The starting design is a 125-residue nanobody modelled against the phosphocarrier protein HPr from Paenibacillus. Nothing here is measured in the laboratory: every structure and outcome is a computed prediction.

Target sequence: MRVHDITVPKHLNSLDLQELSRHASKFSSNVTIRYDQENSHQVEVDVKSLLGMLLMPIEEGTHITIVTKGSDEKEAIDSICDFFIN

Starting nanobody: QVQLVESGGGSVQAGGSLRLSCAASGSTSDVAIYGWFRQAPGKEREGVAALAIEARVRYYANSVKGRFTVSLDNAKNTVYLQMNSLKPEDTALYYCAATFTYTLEPFSPGVYAYWGQGTQVTVSA

Co-folded model of the target and the binder:
């Protein structure tokens, strides 16, 4: 299992989220994003689920945790983190 | 129109693990969210974990995040709650619940129409 914490550097629109979800779907590993909902509970979203991604509040400054688990988990986490950084 | 039967409860020492099962029958294809709740004596029923099926979103109470995992086996229509690193404060009667309606408040008991009878979890120091 690979884990990486990110503060989202810029707003992601619906096209960005579609591209991220499609990109994550190329990996066999599970790819999830975890975040805290208004300090009340934790939410985990499957990045491969576009519907779940569109419901997630992704804004500049949002603290998220990226988690990958599977045979290609290292490649997956590196690729997903590069999406947010670059 | 959904029947829910919990199992897998029992007694365990602190630091131990248990897996609860919730076997669902009836109109299971219509379920939007499965929830796990717990109630200790003298306390209100509280949400523990929930799974929104279509969106593939999982919710965890802050008291259990990182320790508990909710999952669904569609082939068996069975919802699981994997409970790791158990603490005495996790001692409670655990309920499975289901609703046909999506909600942004999955830990509100009033949004769930169907409930199981509960399974007891006891964690000793």
């Amino acid at each position: 299992m690979r884990v990486h914490d990110i503060t989202v550097p810029k707003h992601l629109n619906s096209l960005d989220l579609q591209e991220l979800s499609r990109h994550a779907s190329k990996f066999s590993s599970n790819v999830t994003i975890r975040y805290d909902q208004e300090n009340s509970h934790q939410v985990e979203v499957d990045v491969k689920s576009l519907l779940g991604m569109l419901l997630m509040p992704i804004e500049e400054g949002t603290h998220i945790t990226i988690v990958t688990k599977g045979s290609d988990e290292k490649e997956a986490i590196d690729s997903i983190c590069d999406f947010f950084i670059n | 129109q959904v029947q829910l039967v919990e199992s897998g409860g029992g007694s365990v020492q602190a630091g131990g693990s248990l897996r609860l099962s919730c076997a669902a029958s009836g109109s299971t294809s219509d379920v939007a969210i499965y929830g796990w709740f717990r109630q200790a004596p003298g306390k209100e029923r509280e949400g523990v974990a929930a799974l929104a099926i279509e969106a593939r979103v999982r919710y965890y109470a802050n008291s259990v995040k990182g320790r508990f995992t909710v999952s669904l086996d569609n082939a068996k229509n069975t919802v699981y709650l994997q409970m790791n690193s158990l603490k005495p404060e996790d001692t409670a009667l655990y309920y499975c619940a289901a609703t046909f309606t999506y909600t942004l408040e999955p830990f509100s008991p009033g949004v769930y129409a169907y409930w199981g009878q509960g399974t007891q979890v006891t964690v000793s120091a």

Numbering is sequential along each chain rather than by an antibody scheme. The nanobody's CDR2 and adjoining framework lie along a target strand, with binder Arg56, Arg58 and Tyr60 forming backbone hydrogen bonds to target Asp46, Glu44 and Gln42, respectively. At one end, binder Glu54 and Ala55 rest on the target's helical Leu51. At the other, binder Asn62 bonds to the backbone of target Asn39 and Ser40, Lys65 forms a salt bridge with target Asp36, and Phe107 of CDR3 meets target His41.

## Ala55 and Val57

The first mutant has isoleucine in place of both Ala55 and Val57, in CDR2. The alanine's backbone bonds to target Ser49 beside Leu51, and the valine touches target Val45. Predicted binding goes down, and the starting design remains the running best. Ile55 keeps the alanine's contacts and Ile57 shifts to target Gly52, but binder Glu54 loses target Leu51. Extra bulk at 55 may displace its neighbour.

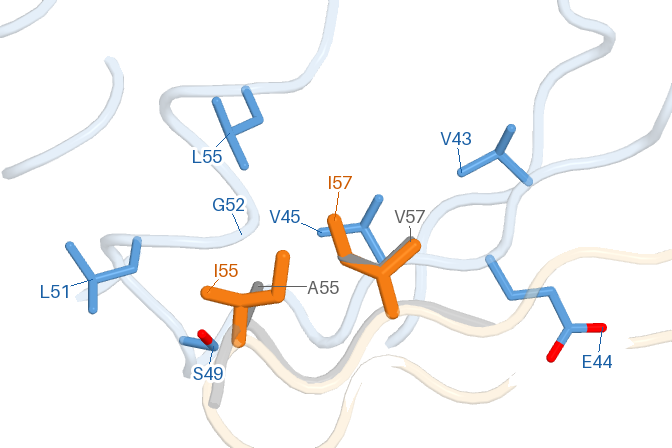
Isoleucines at binder positions 55 and 57 near target Val45, Ser49, Leu51 and Gly52, with old side chains gray, new ones orange and target residues blue. Each close-up shows one of several predicted models, with close polar atoms joined by dashes; some don't hold up in repeat predictions, and the text doesn't count them.

## Arg56 and Tyr59

Methionine stands in place of Arg56, and lysine in place of Tyr59, both in CDR2. The arginine forms a salt bridge with target Asp46 and contacts Lys48 and Ser49, while the tyrosine covers target His41 and Val43. This mutant is predicted to engage the target far less strongly than the running best. No reliable pose emerges, plausibly because a charge pair and an aromatic contact are removed together.

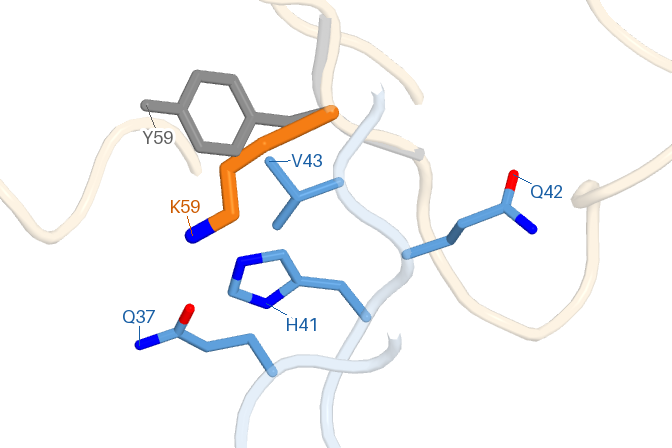
Lysine in place of Tyr59, laid onto the earlier design's pose, near target His41, Gln42 and Val43.

## Arg56 and Val57

Here tryptophan is in place of Arg56, the partner of target Asp46, and phenylalanine in place of Val57, which touches target Val45. The prediction classes the pair as strongly affinity-reducing. The binder has no dependable placement. Tryptophan cannot supply the salt bridge, and two large rings may crowd the paired strands.

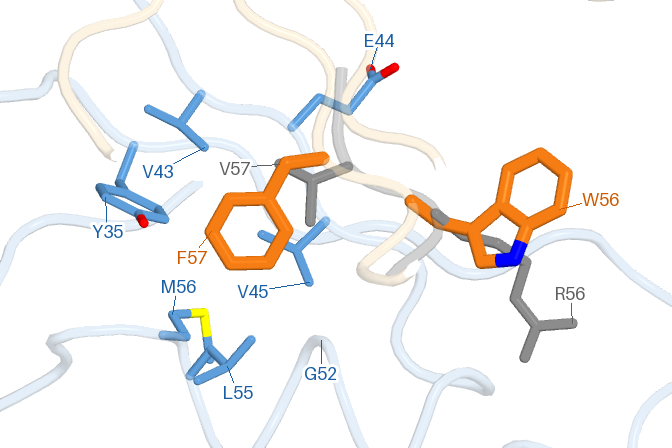
Tryptophan at binder position 56 and phenylalanine at 57, with target Val43, Val45, Gly52 and Leu55.

## Ala55 and Tyr59

This mutant carries threonine in place of Ala55, beside target Ser49 and Leu51, and valine in place of Tyr59, over target His41 and Val43. Its expected effect is to reduce binding greatly. The model settles on no clear arrangement. A branched side chain may fit poorly at 55, and valine offers much less surface than tyrosine.

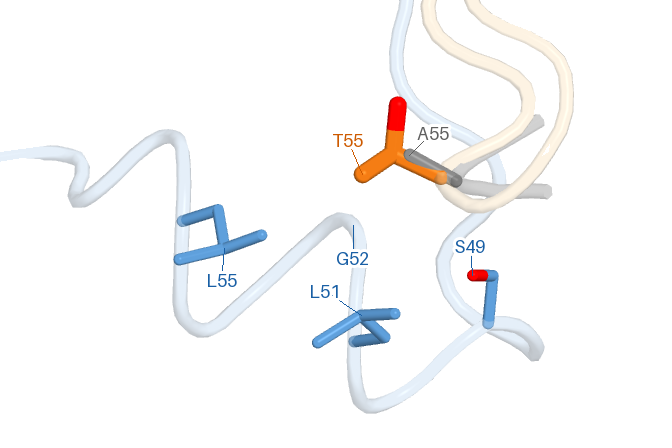
Threonine in place of Ala55, near target Ser49, Leu51 and Gly52.

## Val57 and Phe107

Isoleucine in place of Val57, next to target Val45, is paired with leucine in place of Phe107, which lies against target His41. The computed change in binding is essentially none, and the starting design stays. Ile57 reaches target Gly52 and Met56, Leu107 still meets His41, and binder Asn62 settles against target Ser40. Both substitutions may be harmless, or a gain may offset a loss.

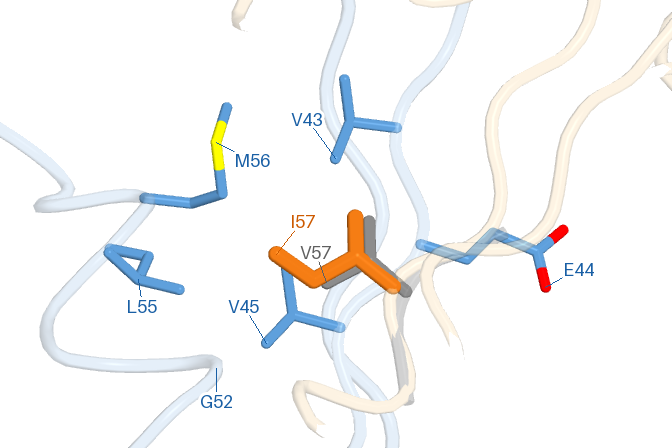
Isoleucine in place of Val57, among target Val45, Gly52 and Met56.

## Val57 and Gly110

Isoleucine in place of Val57, the neighbour of target Val45, now accompanies alanine in place of Gly110, a CDR3 residue without steady target contact. The pair is predicted to stabilize the complex and is carried into a new running best. Ile57 again reaches target Gly52 and Met56, while Ala110 stays off the interface. The longer side chain may fill a nonpolar space and the alanine may stiffen CDR3, but neither is tested alone.

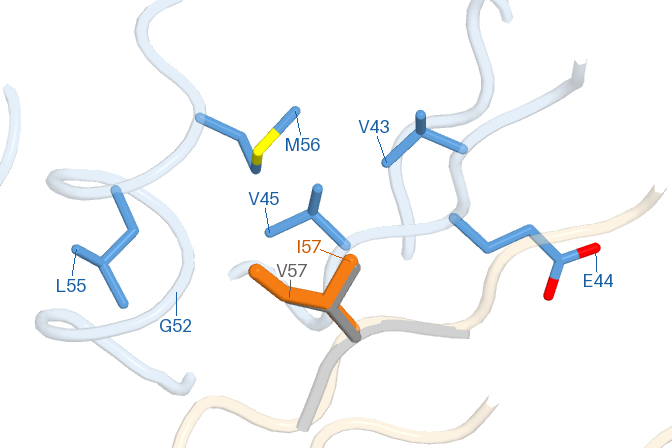
Isoleucine in place of Val57, with target Val43, Val45, Gly52 and Met56.

## Glu54 and Phe107

The substitutions are alanine in place of Glu54, which rests on target Leu51, and leucine in place of Phe107, against target His41. Modelled binding falls, and neither is kept. Ala54 only grazes target Ser49 and Leu51; Leu107 retains His41, and binder Asn62 gains a backbone bond with target Ser40. Both side chains shrink, so lost surface is a possible cause.

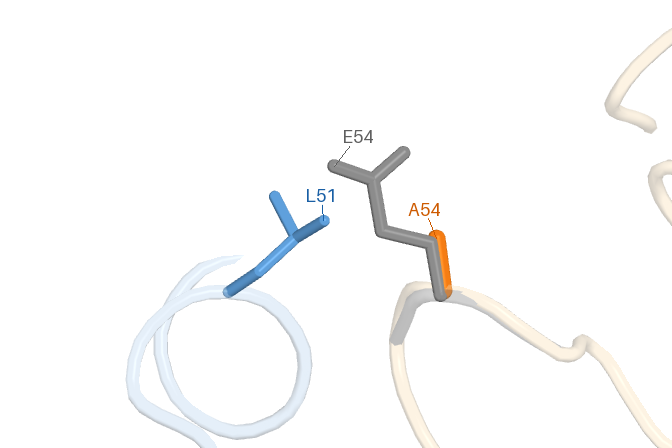
Alanine in place of Glu54, beside target Leu51.

## Ala55 and Ile57

Histidine goes in place of Ala55, next to target Ser49 and Leu51, and tyrosine in place of Ile57, which contacts target Gly52 and Met56. The mutant is expected to hold the target much more weakly than the running best. Its pose is uncertain, perhaps because two rings facing the target helix keep the backbones apart.

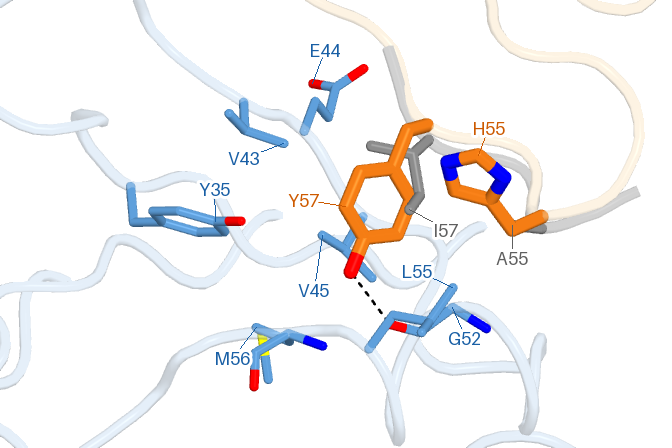
Histidine at binder position 55 and tyrosine at 57, with target Val45, Gly52, Leu55 and Met56.

## Glu54 and Arg58

Alanine in place of Glu54, on target Leu51, comes with lysine in place of Arg58, which lies against target Glu44 and pairs with its backbone. The computed classification is affinity-neutral, so the running best stands. Ala54 skims target Ser49 and Leu51, and Lys58 preserves both the charge and the Glu44 contacts. Since Ala54 is tolerated here, the earlier loss with Ala54 and Leu107 more probably reflects the leucine.

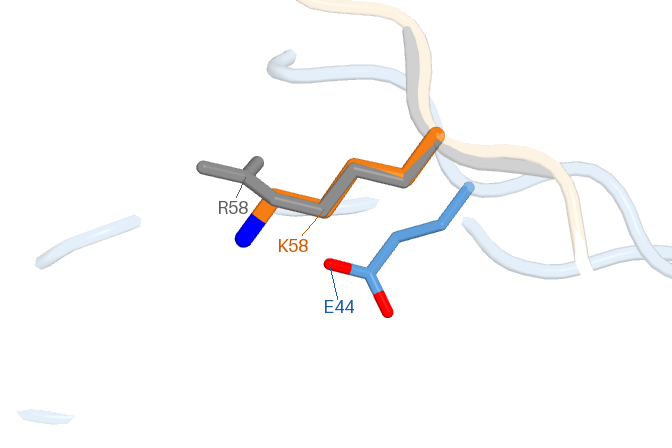
Lysine in place of Arg58, beside target Glu44.

## Ala55 and Phe107

This mutant has leucine in place of Ala55, by target Ser49 and Leu51, and arginine in place of Phe107, on target His41. Relative to the running best, it cuts predicted binding sharply. No trustworthy pose is available. Leucine may overfill the space at 55, and a flexible, charged chain may substitute poorly for the ring at 107.

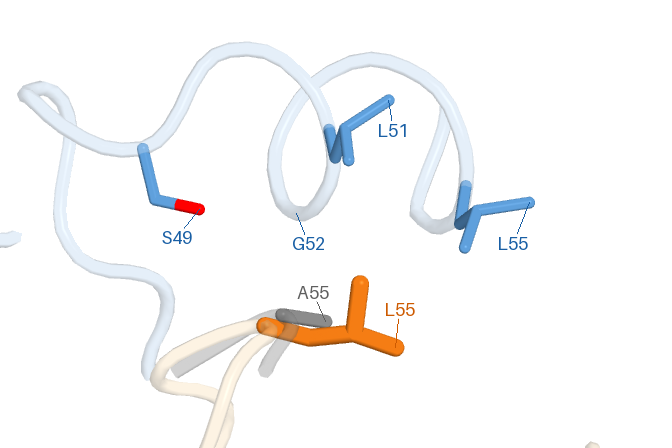
Leucine in place of Ala55, near target Ser49, Leu51 and Leu55.

## Tyr102 and Leu104

Within CDR3, phenylalanine is in place of Tyr102, which by now touches target Leu55, and glutamine in place of Leu104, which has no lasting contact. The predicted change in binding is an increase, and both join the running best. Phe102 stays on Leu55, Gln104 bonds to that residue's backbone, and binder Ile57 exchanges target Met56 for Leu55. A plain ring for the leucine side chain and an amide for its backbone seem well matched, though their contributions cannot be separated.

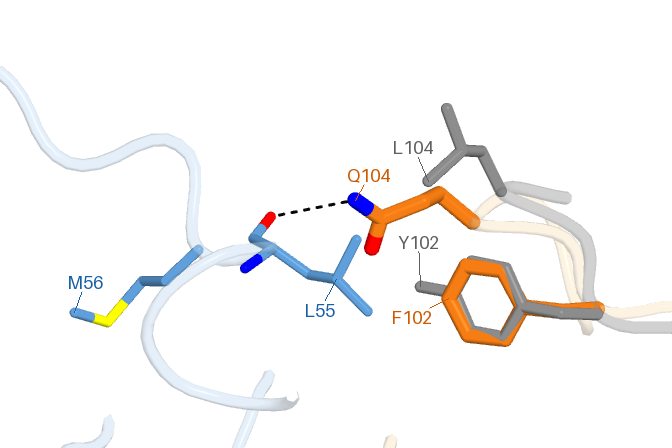
Phenylalanine at binder position 102 and glutamine at 104, beside target Leu55 and Met56.

## Ala55 and Phe107 again

Proline is in place of Ala55, whose backbone bonds to target Ser49, and tyrosine in place of Phe107, against target His41. In the model, this greatly destabilizes the complex. Tyr107 adds a hydrogen bond to target Gln37, and Pro55 touches target Leu51, Gly52 and Leu55. However, the Ser49 bond disappears, binder Arg56 loses its backbone bond and salt bridge with target Asp46, and binder Glu105 approaches the like-charged target Glu38. Proline, rigid and lacking an amide hydrogen, probably distorts CDR2.

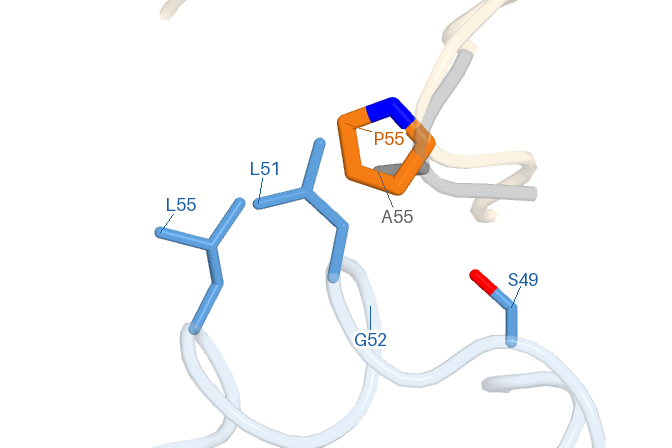
Proline in place of Ala55, near target Ser49, Leu51, Gly52 and Leu55.

## Ile57 and Gln104

Histidine stands in place of Ile57, now against target Val45, Gly52 and Leu55, and tryptophan in place of Gln104, which bonds to the Leu55 backbone. Expected binding drops steeply. His57 adds target Val43 and a bond to the Gly52 backbone, while Trp104 merely leans on Leu55. Binder Ala55 loses target Leu51, and Arg56 its backbone pairing with target Asp46, suggesting that the new contacts come at the expense of the loop's seating.

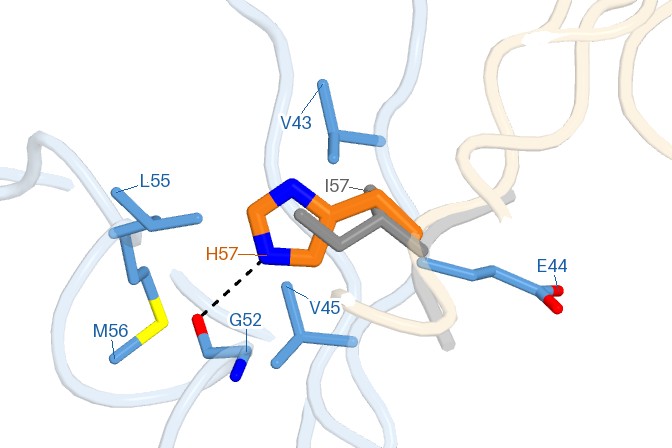
Histidine in place of Ile57, among target Val43, Val45, Gly52 and Leu55.

## Glu54 and Gln104

The mutant carries tryptophan in place of Glu54, on target Leu51, and valine in place of Gln104, bonded to target Leu55. It is modelled as engaging the target less strongly than the running best. Trp54 hardly reaches Leu51 despite its size, and Val104 only brushes Leu55. Binder Ile57 and Tyr59 pick up target Met56, which may not make up for the missing hydrogen bond.

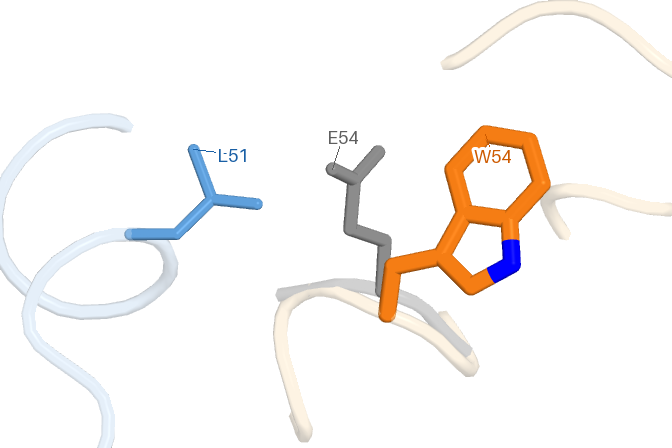
Tryptophan in place of Glu54, beside target Leu51.

## Phe102 and Phe107

Glutamate is in place of Phe102, which lies on target Leu55, and isoleucine in place of Phe107, on target His41. The prediction ranks this pair as affinity-reducing. Ile107 keeps His41, but Glu102 makes no steady contact. A carboxylate is presumably a poor partner for leucine, and losing the ring at 107 may also matter.

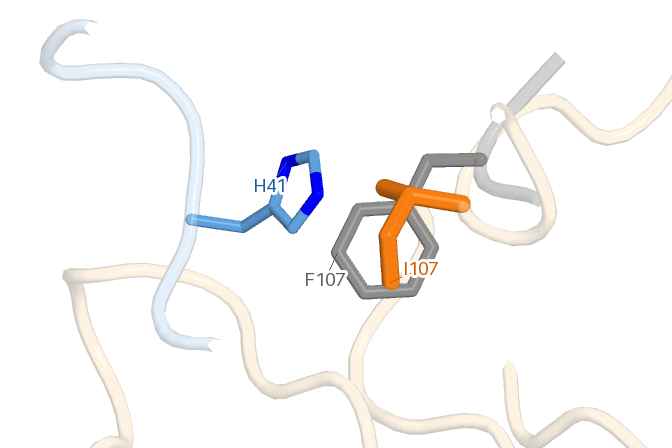
Isoleucine in place of Phe107, beside target His41.

## Arg56 and Tyr59 again

Serine goes in place of Arg56, salt-bridged to target Asp46, and aspartate in place of Tyr59, over target His41 and Val43. The computed effect is a large reduction in binding. Ser56 keeps only the backbone bond to Asp46; Asp59 bonds to His41 but leaves Val43, and binder Ile57 loses target Val45. Backbone pairing seems insufficient without the charge pair and nonpolar cover.

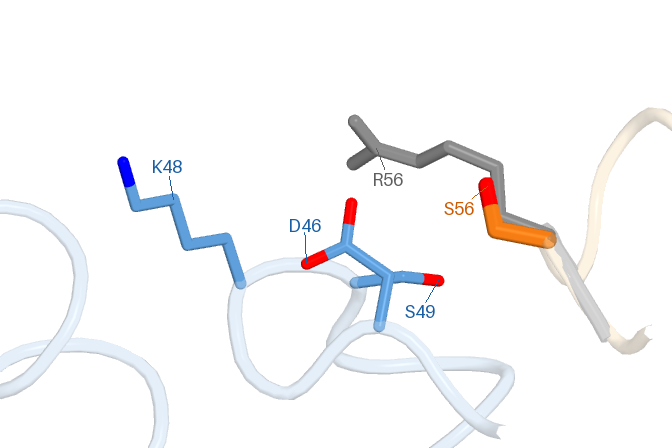
Serine in place of Arg56, near target Asp46, Lys48 and Ser49.

## Ile53 and Thr99

Valine is in place of Ile53 in CDR2, and isoleucine in place of Thr99 in CDR3; neither original residue steadily touches the target. Predicted binding increases, and both are retained. The new residues also stay off the interface, and binder Ile57 loses target Leu55. The contacts do not explain the gain.

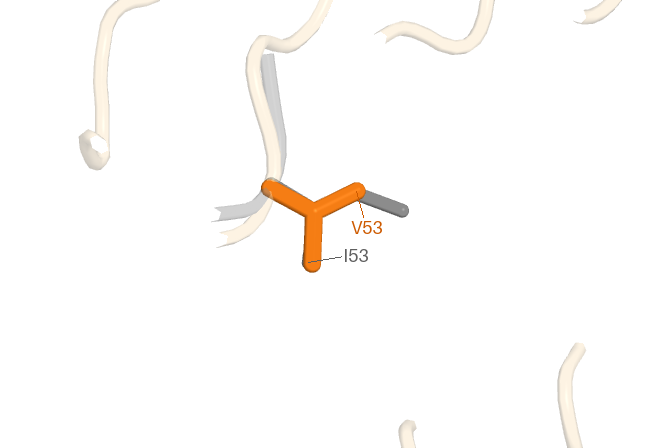
Valine in place of Ile53, with no target residue close enough to be drawn.

## What the predictions favor

The best design overall carries Val53, Ile57, Ile99, Phe102, Gln104 and Ala110, and is predicted to bind far better than the starting design.

Final nanobody: QVQLVESGGGSVQAGGSLRLSCAASGSTSDVAIYGWFRQAPGKEREGVAALAVEARIRYYANSVKGRFTVSLDNAKNTVYLQMNSLKPEDTALYYCAAIFTFTQEPFSPAVYAYWGQGTQVTVSA

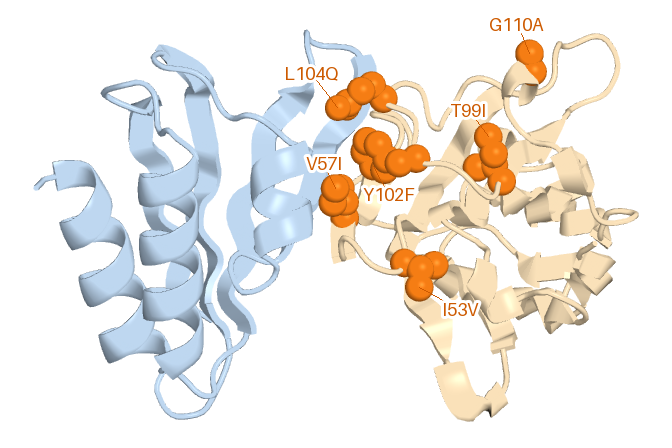
The final complex, with the target pale blue, the binder pale orange and side chains that differ from the start as orange spheres.

The predictions favor a binder that pairs its backbone with target Gln42, Glu44 and Asp46, supported by Asn62 and Lys65 in the framework. Along that strand they favor arginine at binder position 56 for target Asp46, arginine or lysine at 58, and tyrosine at 59 over target His41 and Val43. Facing the target helix, they prefer a small alanine at 55 and an aliphatic isoleucine at 57, while 54 can accept alanine. In CDR3, they favor phenylalanine at 102 and a hydrogen-bonding glutamine at 104 for target Leu55, and phenylalanine at 107 for target His41.

They discourage bulk or proline at 55, rings at 57, a negative charge at 102, and removal of Arg56 or Tyr59. Because every substitution is tested with a partner, these preferences remain inferences. Their common theme is that added contacts are unlikely to pay when they disturb the backbone pairing between CDR2 and the target.